# Swaps in a minibinder against phosphoribosyl-AMP cyclohydrolase

The target was phosphoribosyl-AMP cyclohydrolase.

Target sequence: MELKLNFEKLGGLLPAVIQDFKTSKVLMVGFLNEEALRKTLETGLMHFYSRTRNKIWLKGETSKHYLVVKEVLVDCDEDTLLFKVEPKGPVCHEGYMSCFYRKLGEKNLEIIEEKMFNPEEVYGKKA

Starting binder sequence: GSLAERALEFLEEHPAYAFAGPIFKDGEAARAARRVVENMTPEDRLAIHEAKSPAERRRARLRIIRRILAQ

Predicted starting complex, target first:
């Protein structure tokens, strides 16, 4: 790829906004290093870099809820990506379509979306 | 080389081409690459992901491209 993106600004990472290609709903935010971006472009499936695990992961590897890339946009500073995707299932590990399933209130977080699956049935119980 | 090999080389040189909007690129290899991207199956995408070496990945991609272009 001839275009050079500004990975240096965030220590080798670019933030990426993930948006449903058909509905324009924002689904999640994640981070990619250069290798995760390369894997994403080669496969057409979203890969991310986990800062807590220091490894690349394929979104949907366990749940089969892959994010199929349809379009990739770059922000004005060339340091942030917008992926328009076709989700193959609910995106959030907590069982919701979007990771943004809670509204910020003064005293609580209000759930504003329907839970679509039970995480324990897909990912197993936490230790 | 073959059209499939040239399409693969095109995609290797232009990895974002698969996801570009209505961006014009002309030539037989570019048209083949677009056709490949438009017809890749979920199984094809996973096969590329699961390859364990650069050589295995390139072979998987070429096999997929050859199948699609033969359709």
């Amino acid at each position: 790829m001839e275009l050079k993106l500004n990975f240096e600004k965030l220590g080798g990472l670019l933030p990426a906004v993930i948006q449903d290609f058909k509905t324009s709903k924002v689904l999640m935010v994640g981070f990619l290093n250069e290798e995760a971006l390369r894997k994403t472009l080669e496969t057409g499936l979203m890969h991310f870099y986990s800062r807590t695990r220091n490894k690349i992961w394929l979104k949907g590897e366990t749940s089969k809820h892959y994010l199929v890339v349809k379009e990739v946009l770059v922000d004005c500073d060339e340091d942030t990506l917008l992926f328009k995707v076709e989700p193959k299932g609910p995106v959030c590990h907590e069982g919701y379509m979007s990771c943004f399933y809670r509204k910020l209130g003064e005293k609580n977080l209000e759930i504003i979306e329907e839970k679509m699956f039970n995480p324990e049935e897909v990912y197993g119980k936490k230790a | 080389g073959s059209l499939a090999e040239r399409a693969l080389e095109f995609l290797e040189e232009h990895p974002a081409y698969a996801f570009a909007g209505p961006i014009f690129k002309d030539g037989e290899a570019a048209r083949a690459a677009r056709r490949v991207v438009e017809n890749m199956t979920p199984e094809d995408r996973l096969a590329i992901h699961e390859a364990k070496s650069p050589a295995e990945r390139r072979r998987a991609r070429l096999r997929i491209i050859r199948r699609i272009l033969a359709q």

All structures and effects described here were computed, and none was confirmed by experiment.

## 1. I48H+R57H

The double swap I48H+R57H was predicted to be harmful relative to the starting binder, the first incumbent. Histidine replaced a hydrophobic side chain in binder helix 3 and a positive one in helix 4. Neither sequence could be placed reliably on the target, so contacts could not explain the decline.

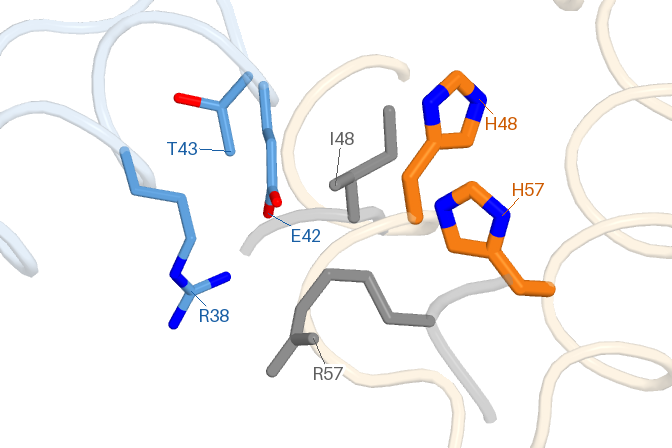
I48H+R57H near target R38, E42 and T43, with old side chains in gray, new ones in orange and target residues in blue. These views use one predicted model apiece and draw its polar contacts as dashes; the text goes by what most predictions agree on, which may be fewer bonds.

## 2. F19I

F19I was expected to reduce affinity. It exchanged a flat aromatic ring in a binder loop for a smaller, branched side chain. Hydrophobicity alone may have been insufficient there, although the binding geometry remained uncertain.

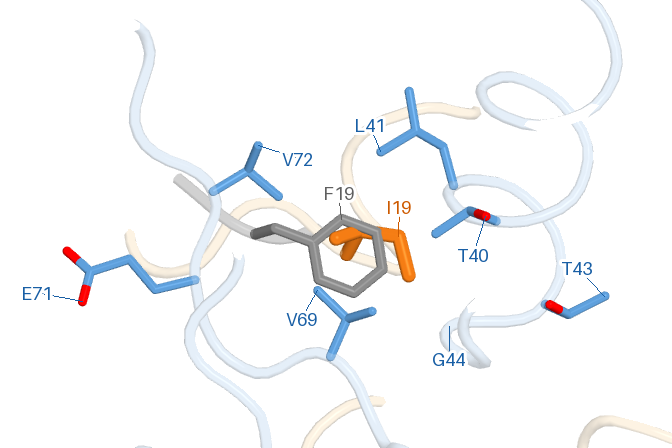
F19I with target L41, G44, V69 and V72 among the surrounding residues.

## 3. H49D

The prediction for H49D was deleterious. A short, negatively charged side chain replaced the histidine ring in binder helix 3. Aspartate generally suits helices poorly, but no dependable arrangement of the complex was available to establish a cause.

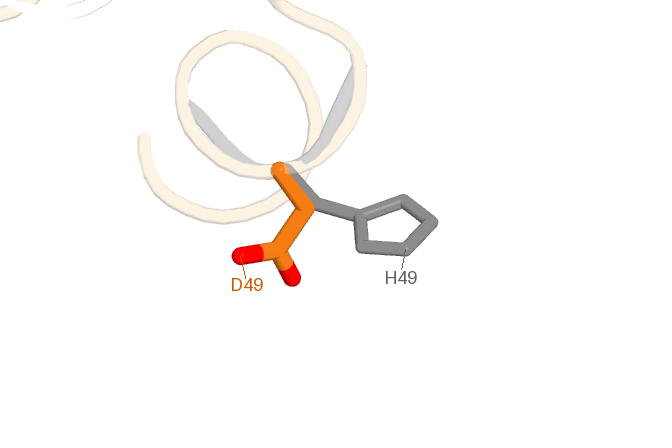
H49D, with the old binder laid onto the new pose and no target residue close enough to draw.

## 4. L11Y+D26P+R31E+H49L

Together, L11Y+D26P+R31E+H49L were predicted to be damaging. The binder gained an aromatic ring in helix 1, a rigid proline in a loop, a reversed charge in helix 2 and a nonpolar side chain in helix 3. Its placement stayed unresolved, and no single swap could be blamed.

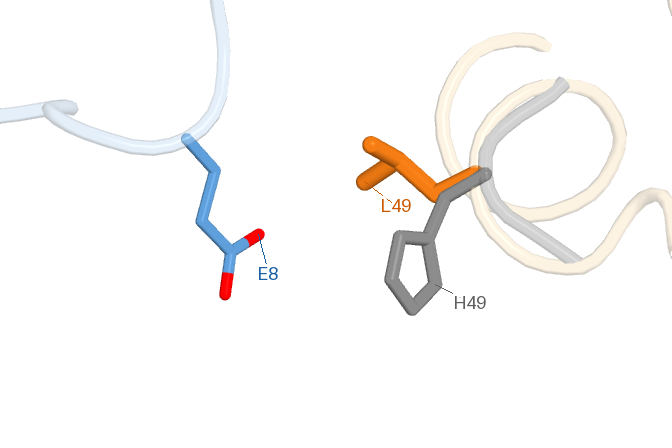
H49L and target E8, with the old binder superimposed on the new pose.

## 5. F19W+R57W

Introducing tryptophans through F19W+R57W was expected to reduce affinity. The swaps enlarged the ring in the binder loop and removed a positive charge from helix 4. The added aromatic surface did not produce a well-defined complex.

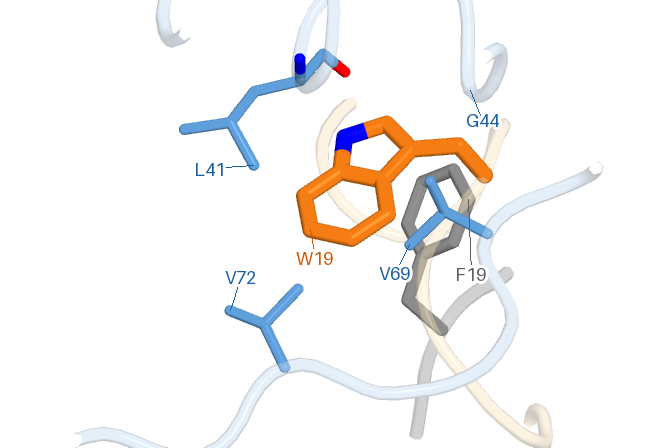
F19W near target L41, G44, V69 and V72, with the old binder overlaid on the new pose.

## 6. A16V+M40Y+L46Y+R61E

The design carrying A16V+M40Y+L46Y+R61E was predicted to be harmful. It added bulk at two binder loop positions and in helix 3, and reversed a charge in helix 4. With no trustworthy binding mode, the cause remained open.

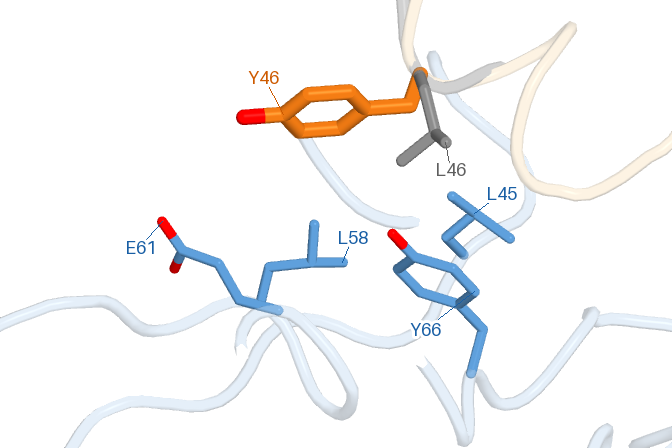
L46Y alongside target L45, L58, E61 and Y66.

## 7. A7I+E9A+H49G+R61A

A7I+E9A+H49G+R61A was predicted to be deleterious, and the starting binder remained the incumbent. The swaps enlarged a side chain in binder helix 1, removed charges from helices 1 and 4, and put flexible glycine into helix 3. Again, the placement was too uncertain to interpret.

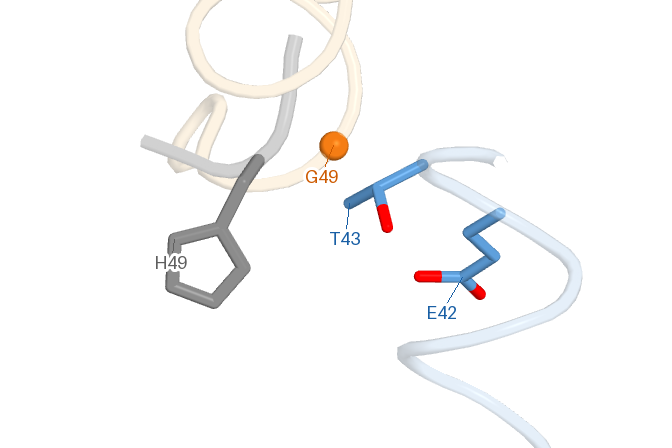
H49G near target E42 and T43, with the old binder laid onto the new pose.

## 8. P42L

P42L was expected to enhance affinity greatly, and this design became the incumbent. Whereas the proline version had no reliable placement, L42 in binder helix 3 rested against target L45 and Y66.

Leucine offers a nonpolar surface suited to both an aliphatic neighbor and a tyrosine ring, which probably helped to anchor the binder. Removing proline also frees the backbone, so a change in local geometry may have contributed.

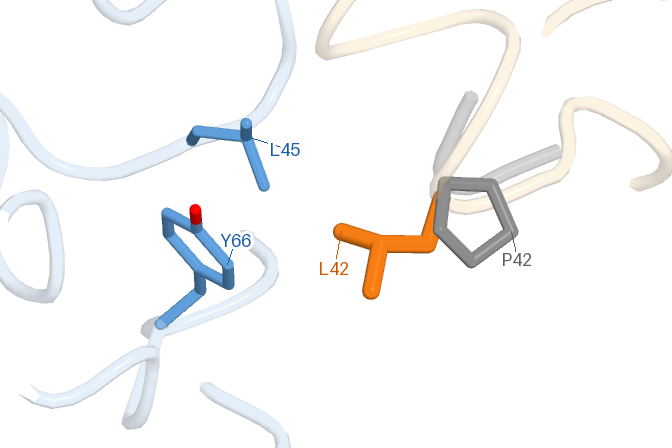
P42L beside target L45 and Y66.

## 9. M40N+L42K

Applied to the new incumbent, M40N+L42K was predicted to be severely damaging. Binder M40, in a loop, had only grazed target T43, while binder L42 had lain against target L45 and Y66. After the swaps, the complex was no longer well defined. Placing a charge at that hydrophobic patch was the likelier cause, although the two swaps were not separated.

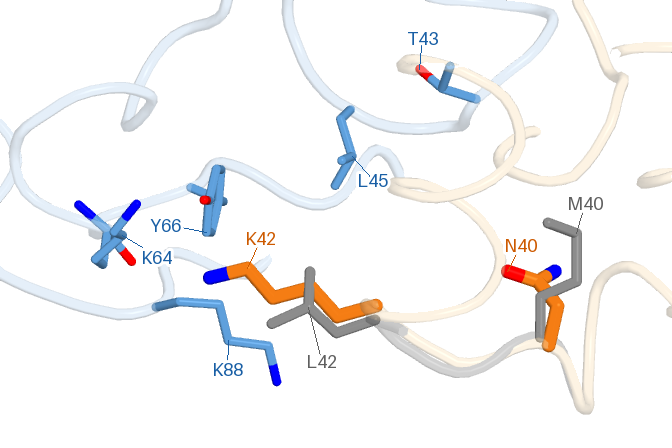
M40N+L42K laid onto the earlier design's pose, near target T43, L45, K64, Y66 and K88.

## 10. L42F

L42F was expected to reduce affinity sharply. The phenylalanine in binder helix 3 kept leucine's contacts with target L45 and Y66 and also reached target V68 and K88. Elsewhere, binder P15 lost its contact with target L41.

The larger, stiffer ring may have shifted the binder out of its preferred fit. Taken with the proline and lysine variants, this suggested that the site favored leucine's size and shape as well as its hydrophobicity.

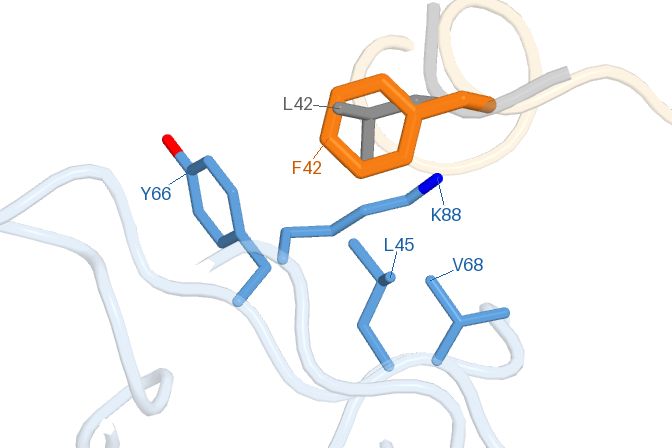
L42F among target L45, Y66, V68 and K88.

## 11. E13D+F19W+I48L+R61Q

The combination E13D+F19W+I48L+R61Q was predicted to be highly deleterious. Binder F19 had nestled against target L41, G44, V69 and V72, forming a backbone-to-backbone hydrogen bond with V72. Tryptophan met target L41, T43 and G44 but lost both valines and that bond. Binder P15 also parted from target L41.

The other swaps altered less. Binder D13 in helix 1 retained a backbone hydrogen bond with target M1, binder L48 still met target T43, and R61Q removed only a marginal contact with target E42. An oversized ring at binder position 19 was therefore a plausible but unisolated cause.

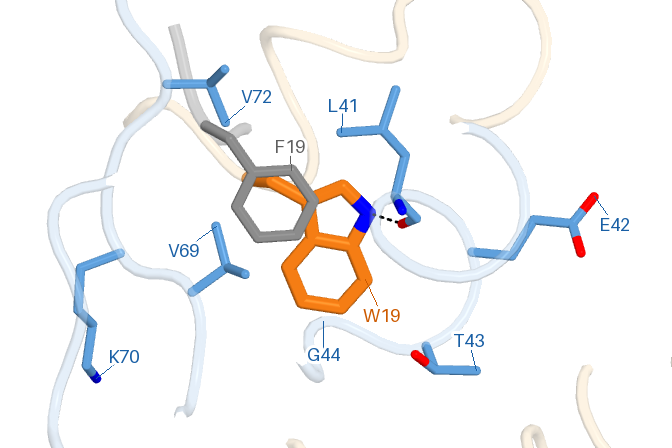
F19W with nearby target residues including L41, T43, G44, V69 and V72.

## 12. R45S+L46I

R45S+L46I, both in binder helix 3, was predicted to be harmful. Serine preserved arginine's hydrogen bond to the target T43 backbone and its contact with target L45, but no longer packed against T43. Isoleucine kept target Y66 while losing leucine's contact with target L45. Each swap thus thinned the coverage of this surface, and either could have caused the decline.

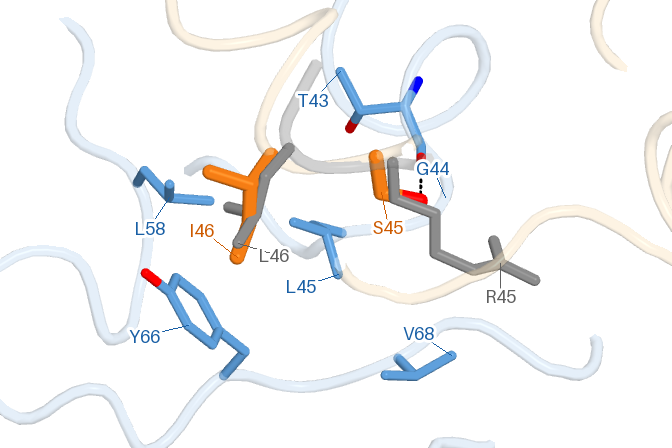
R45S+L46I with target residues including T43, L45 and Y66.

## 13. A16V

A16V was predicted to be neutral and was not carried forward. In this binder loop, alanine had only brushed target L41, whereas valine made fuller contact. Neighboring binder P15 lost its own contact with L41, so one nonpolar interaction may simply have replaced another.

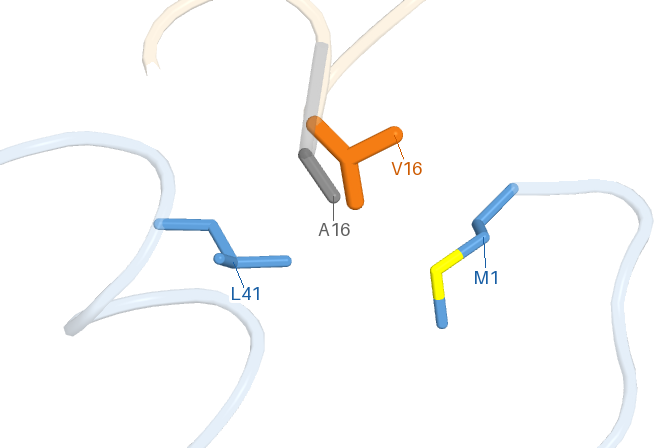
A16V next to target M1 and L41.

## 14. F19Y+E50D

The pair F19Y+E50D was predicted to be beneficial and joined P42L in the incumbent. Binder Y19 retained phenylalanine's contacts with target L41, V69 and V72, including the backbone hydrogen bond with V72. It exchanged contact with target G44 for target E71 and added a hydrogen bond to the target L41 backbone.

Tyrosine keeps the six-membered ring that isoleucine lacks and tryptophan extends, while adding a hydroxyl that can bond to a backbone carbonyl. This offered a reasonable explanation, since binder position 50 in helix 3 made no persistent target contact before or after. A contribution from E50D could not be excluded, however.

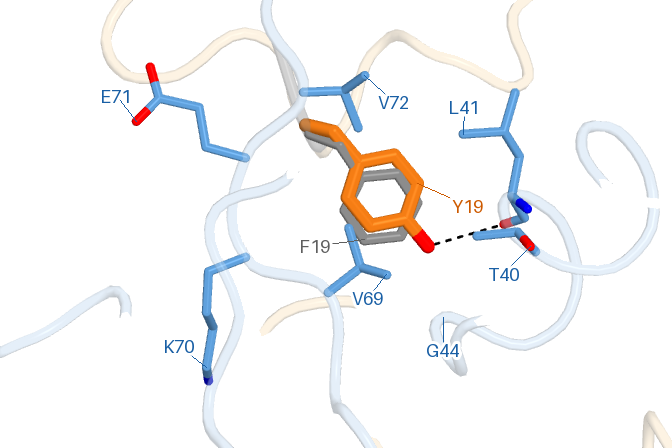
F19Y amid target residues including L41, G44, V69, E71 and V72.

## 15. R57M

R57M was predicted to be tolerated, with essentially no change, and the incumbent was retained. Binder R57 in helix 4 had formed a salt bridge with target E42 while lying near the similarly charged target R38. Methionine simply leaned against E42, and binder Y19 picked up contact with target G44. Losing an attraction and a repulsion together may have left the balance about even.

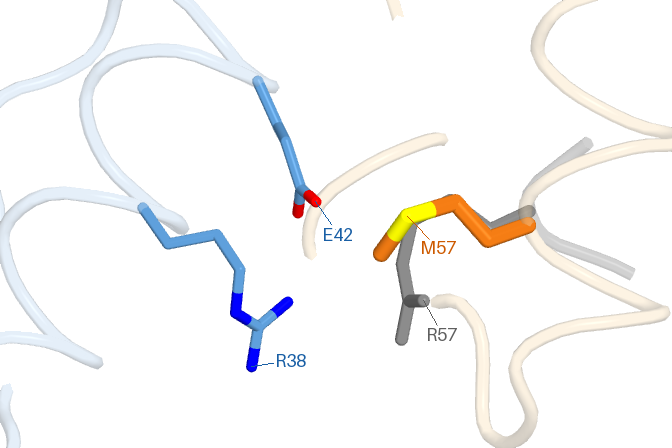
R57M with target R38 and E42.

## 16. P15V+A16I+R45P+L46A

P15V+A16I+R45P+L46A was expected to reduce affinity greatly. In the incumbent, binder P15 had contacted target M1 and L41, which binder A16 skimmed. Binder R45 had hydrogen-bonded to the target T43 backbone and, with binder L46, covered target T43, L45 and Y66.

The variant could not be positioned reliably. Proline may have distorted helix 3 while alanine removed nonpolar surface, but the loop swaps could also have contributed.

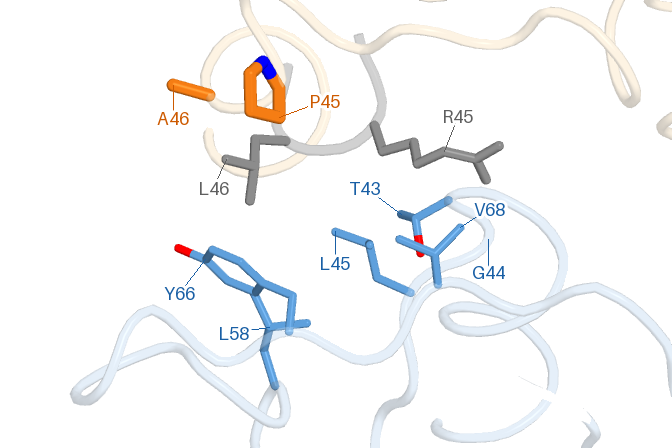
R45P+L46A superimposed on the earlier design's pose, with target residues including T43, L45 and Y66.

## 17. L46A+H49F

A strongly damaging effect was predicted for L46A+H49F. At binder position 46, alanine lost target Y66 and scarcely reached target L45, from which binder L42 also separated. At binder position 49, phenylalanine kept contact with target H47 and L58 and added target E61, but could not reproduce histidine's hydrogen bond to H47. Binder Y19 gained contact with target G44.

The new contacts apparently failed to offset the weakened leucine patch, the missing hydrogen bond, or both.

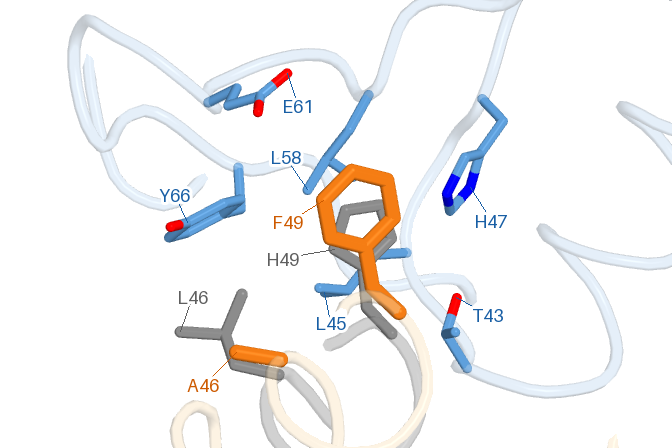
L46A+H49F near target T43, L45, H47, L58, E61 and Y66.

## 18. M40Y+I48N+H49N+R57K

M40Y+I48N+H49N+R57K was predicted to be very harmful. M40Y removed a faint contact with target T43, and I48N replaced packing against that threonine with glancing contacts to target E42 and T43. Binder N49 kept the hydrogen bond to target H47 and met T43, but lacked histidine's packing against target H47 and L58. Binder K57 maintained the salt bridge with target E42 without approaching target R38.

Because those polar interactions survived, poorer packing by the two asparagines in helix 3 seemed the likeliest explanation, though neither was tested alone.

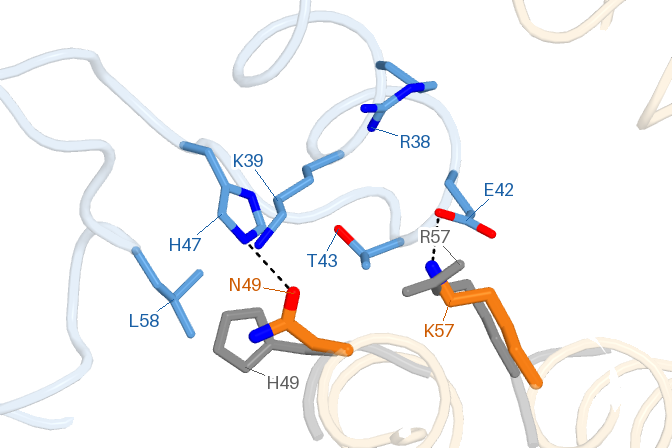
H49N+R57K with target R38, K39, E42, T43, H47 and L58.

## 19. E5D+A7V+P22G+K25R

E5D+A7V+P22G+K25R was predicted to be advantageous, and all four swaps were kept. Binder positions 5 and 7 lay in helix 1, and positions 22 and 25 in a loop. None made lasting contact with the target before or after, so contacts did not explain the gain. An indirect effect on the binder's internal packing or loop shape was possible.

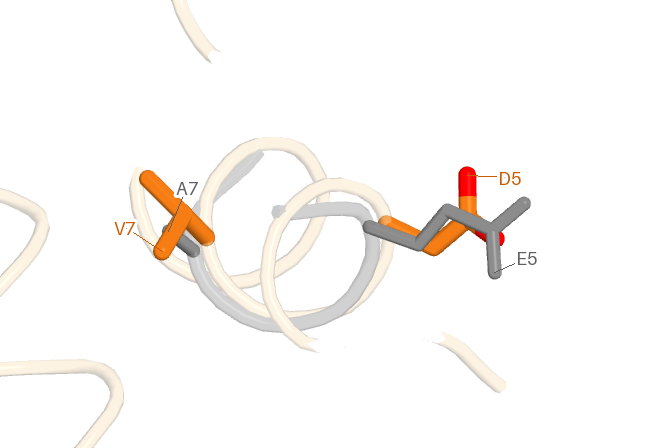
E5D+A7V, with no target residue near enough to be shown.

## Final design and predicted target preferences

The best design was design 19, which carried E5D+A7V+F19Y+P22G+K25R+P42L+E50D relative to the start. Together these swaps were expected to enhance affinity greatly, and the interface was modelled with confidence.

Final binder sequence: GSLADRVLEFLEEHPAYAYAGGIFRDGEAARAARRVVENMTLEDRLAIHDAKSPAERRRARLRIIRRILAQ

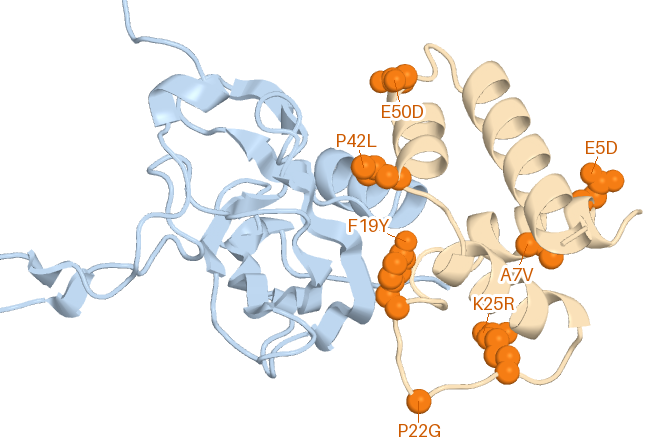
The whole final complex, with the target in pale blue, the binder in pale orange and side chains that differ from the start as orange spheres.

The predictions favored leucines at binder positions 42 and 46 to cover target L45 and Y66. The evidence was strongest at position 42, where leucine far outperformed both proline and phenylalanine in single swaps. Along the same helix, the favored design used R45 to hydrogen-bond to the target T43 backbone and nonpolar I48 to rest against that residue. Binder H49 supplied a ring that both bonded to target H47 and touched target L58.

At binder position 19, the predictions favored a single aromatic ring, with tyrosine in the best design. It lay against target L41, G44, V69, E71 and V72 and hydrogen-bonded to the backbones of L41 and V72. Binder P15 added contact with target L41. Binder R57 and R61 met target E42, although the R57 salt bridge appeared dispensable.

The predictions disfavored proline or phenylalanine at binder position 42 and, in the poorly placed starting binder, isoleucine at 19 or aspartate at 49. Combined swaps argued more tentatively against tryptophan at 19, lysine at 42, serine or proline at 45, alanine or isoleucine at 46, asparagine at 48, and phenylalanine or asparagine at 49. Overall, they favored closely fitted nonpolar side chains, supported by hydrogen bonds, over added bulk.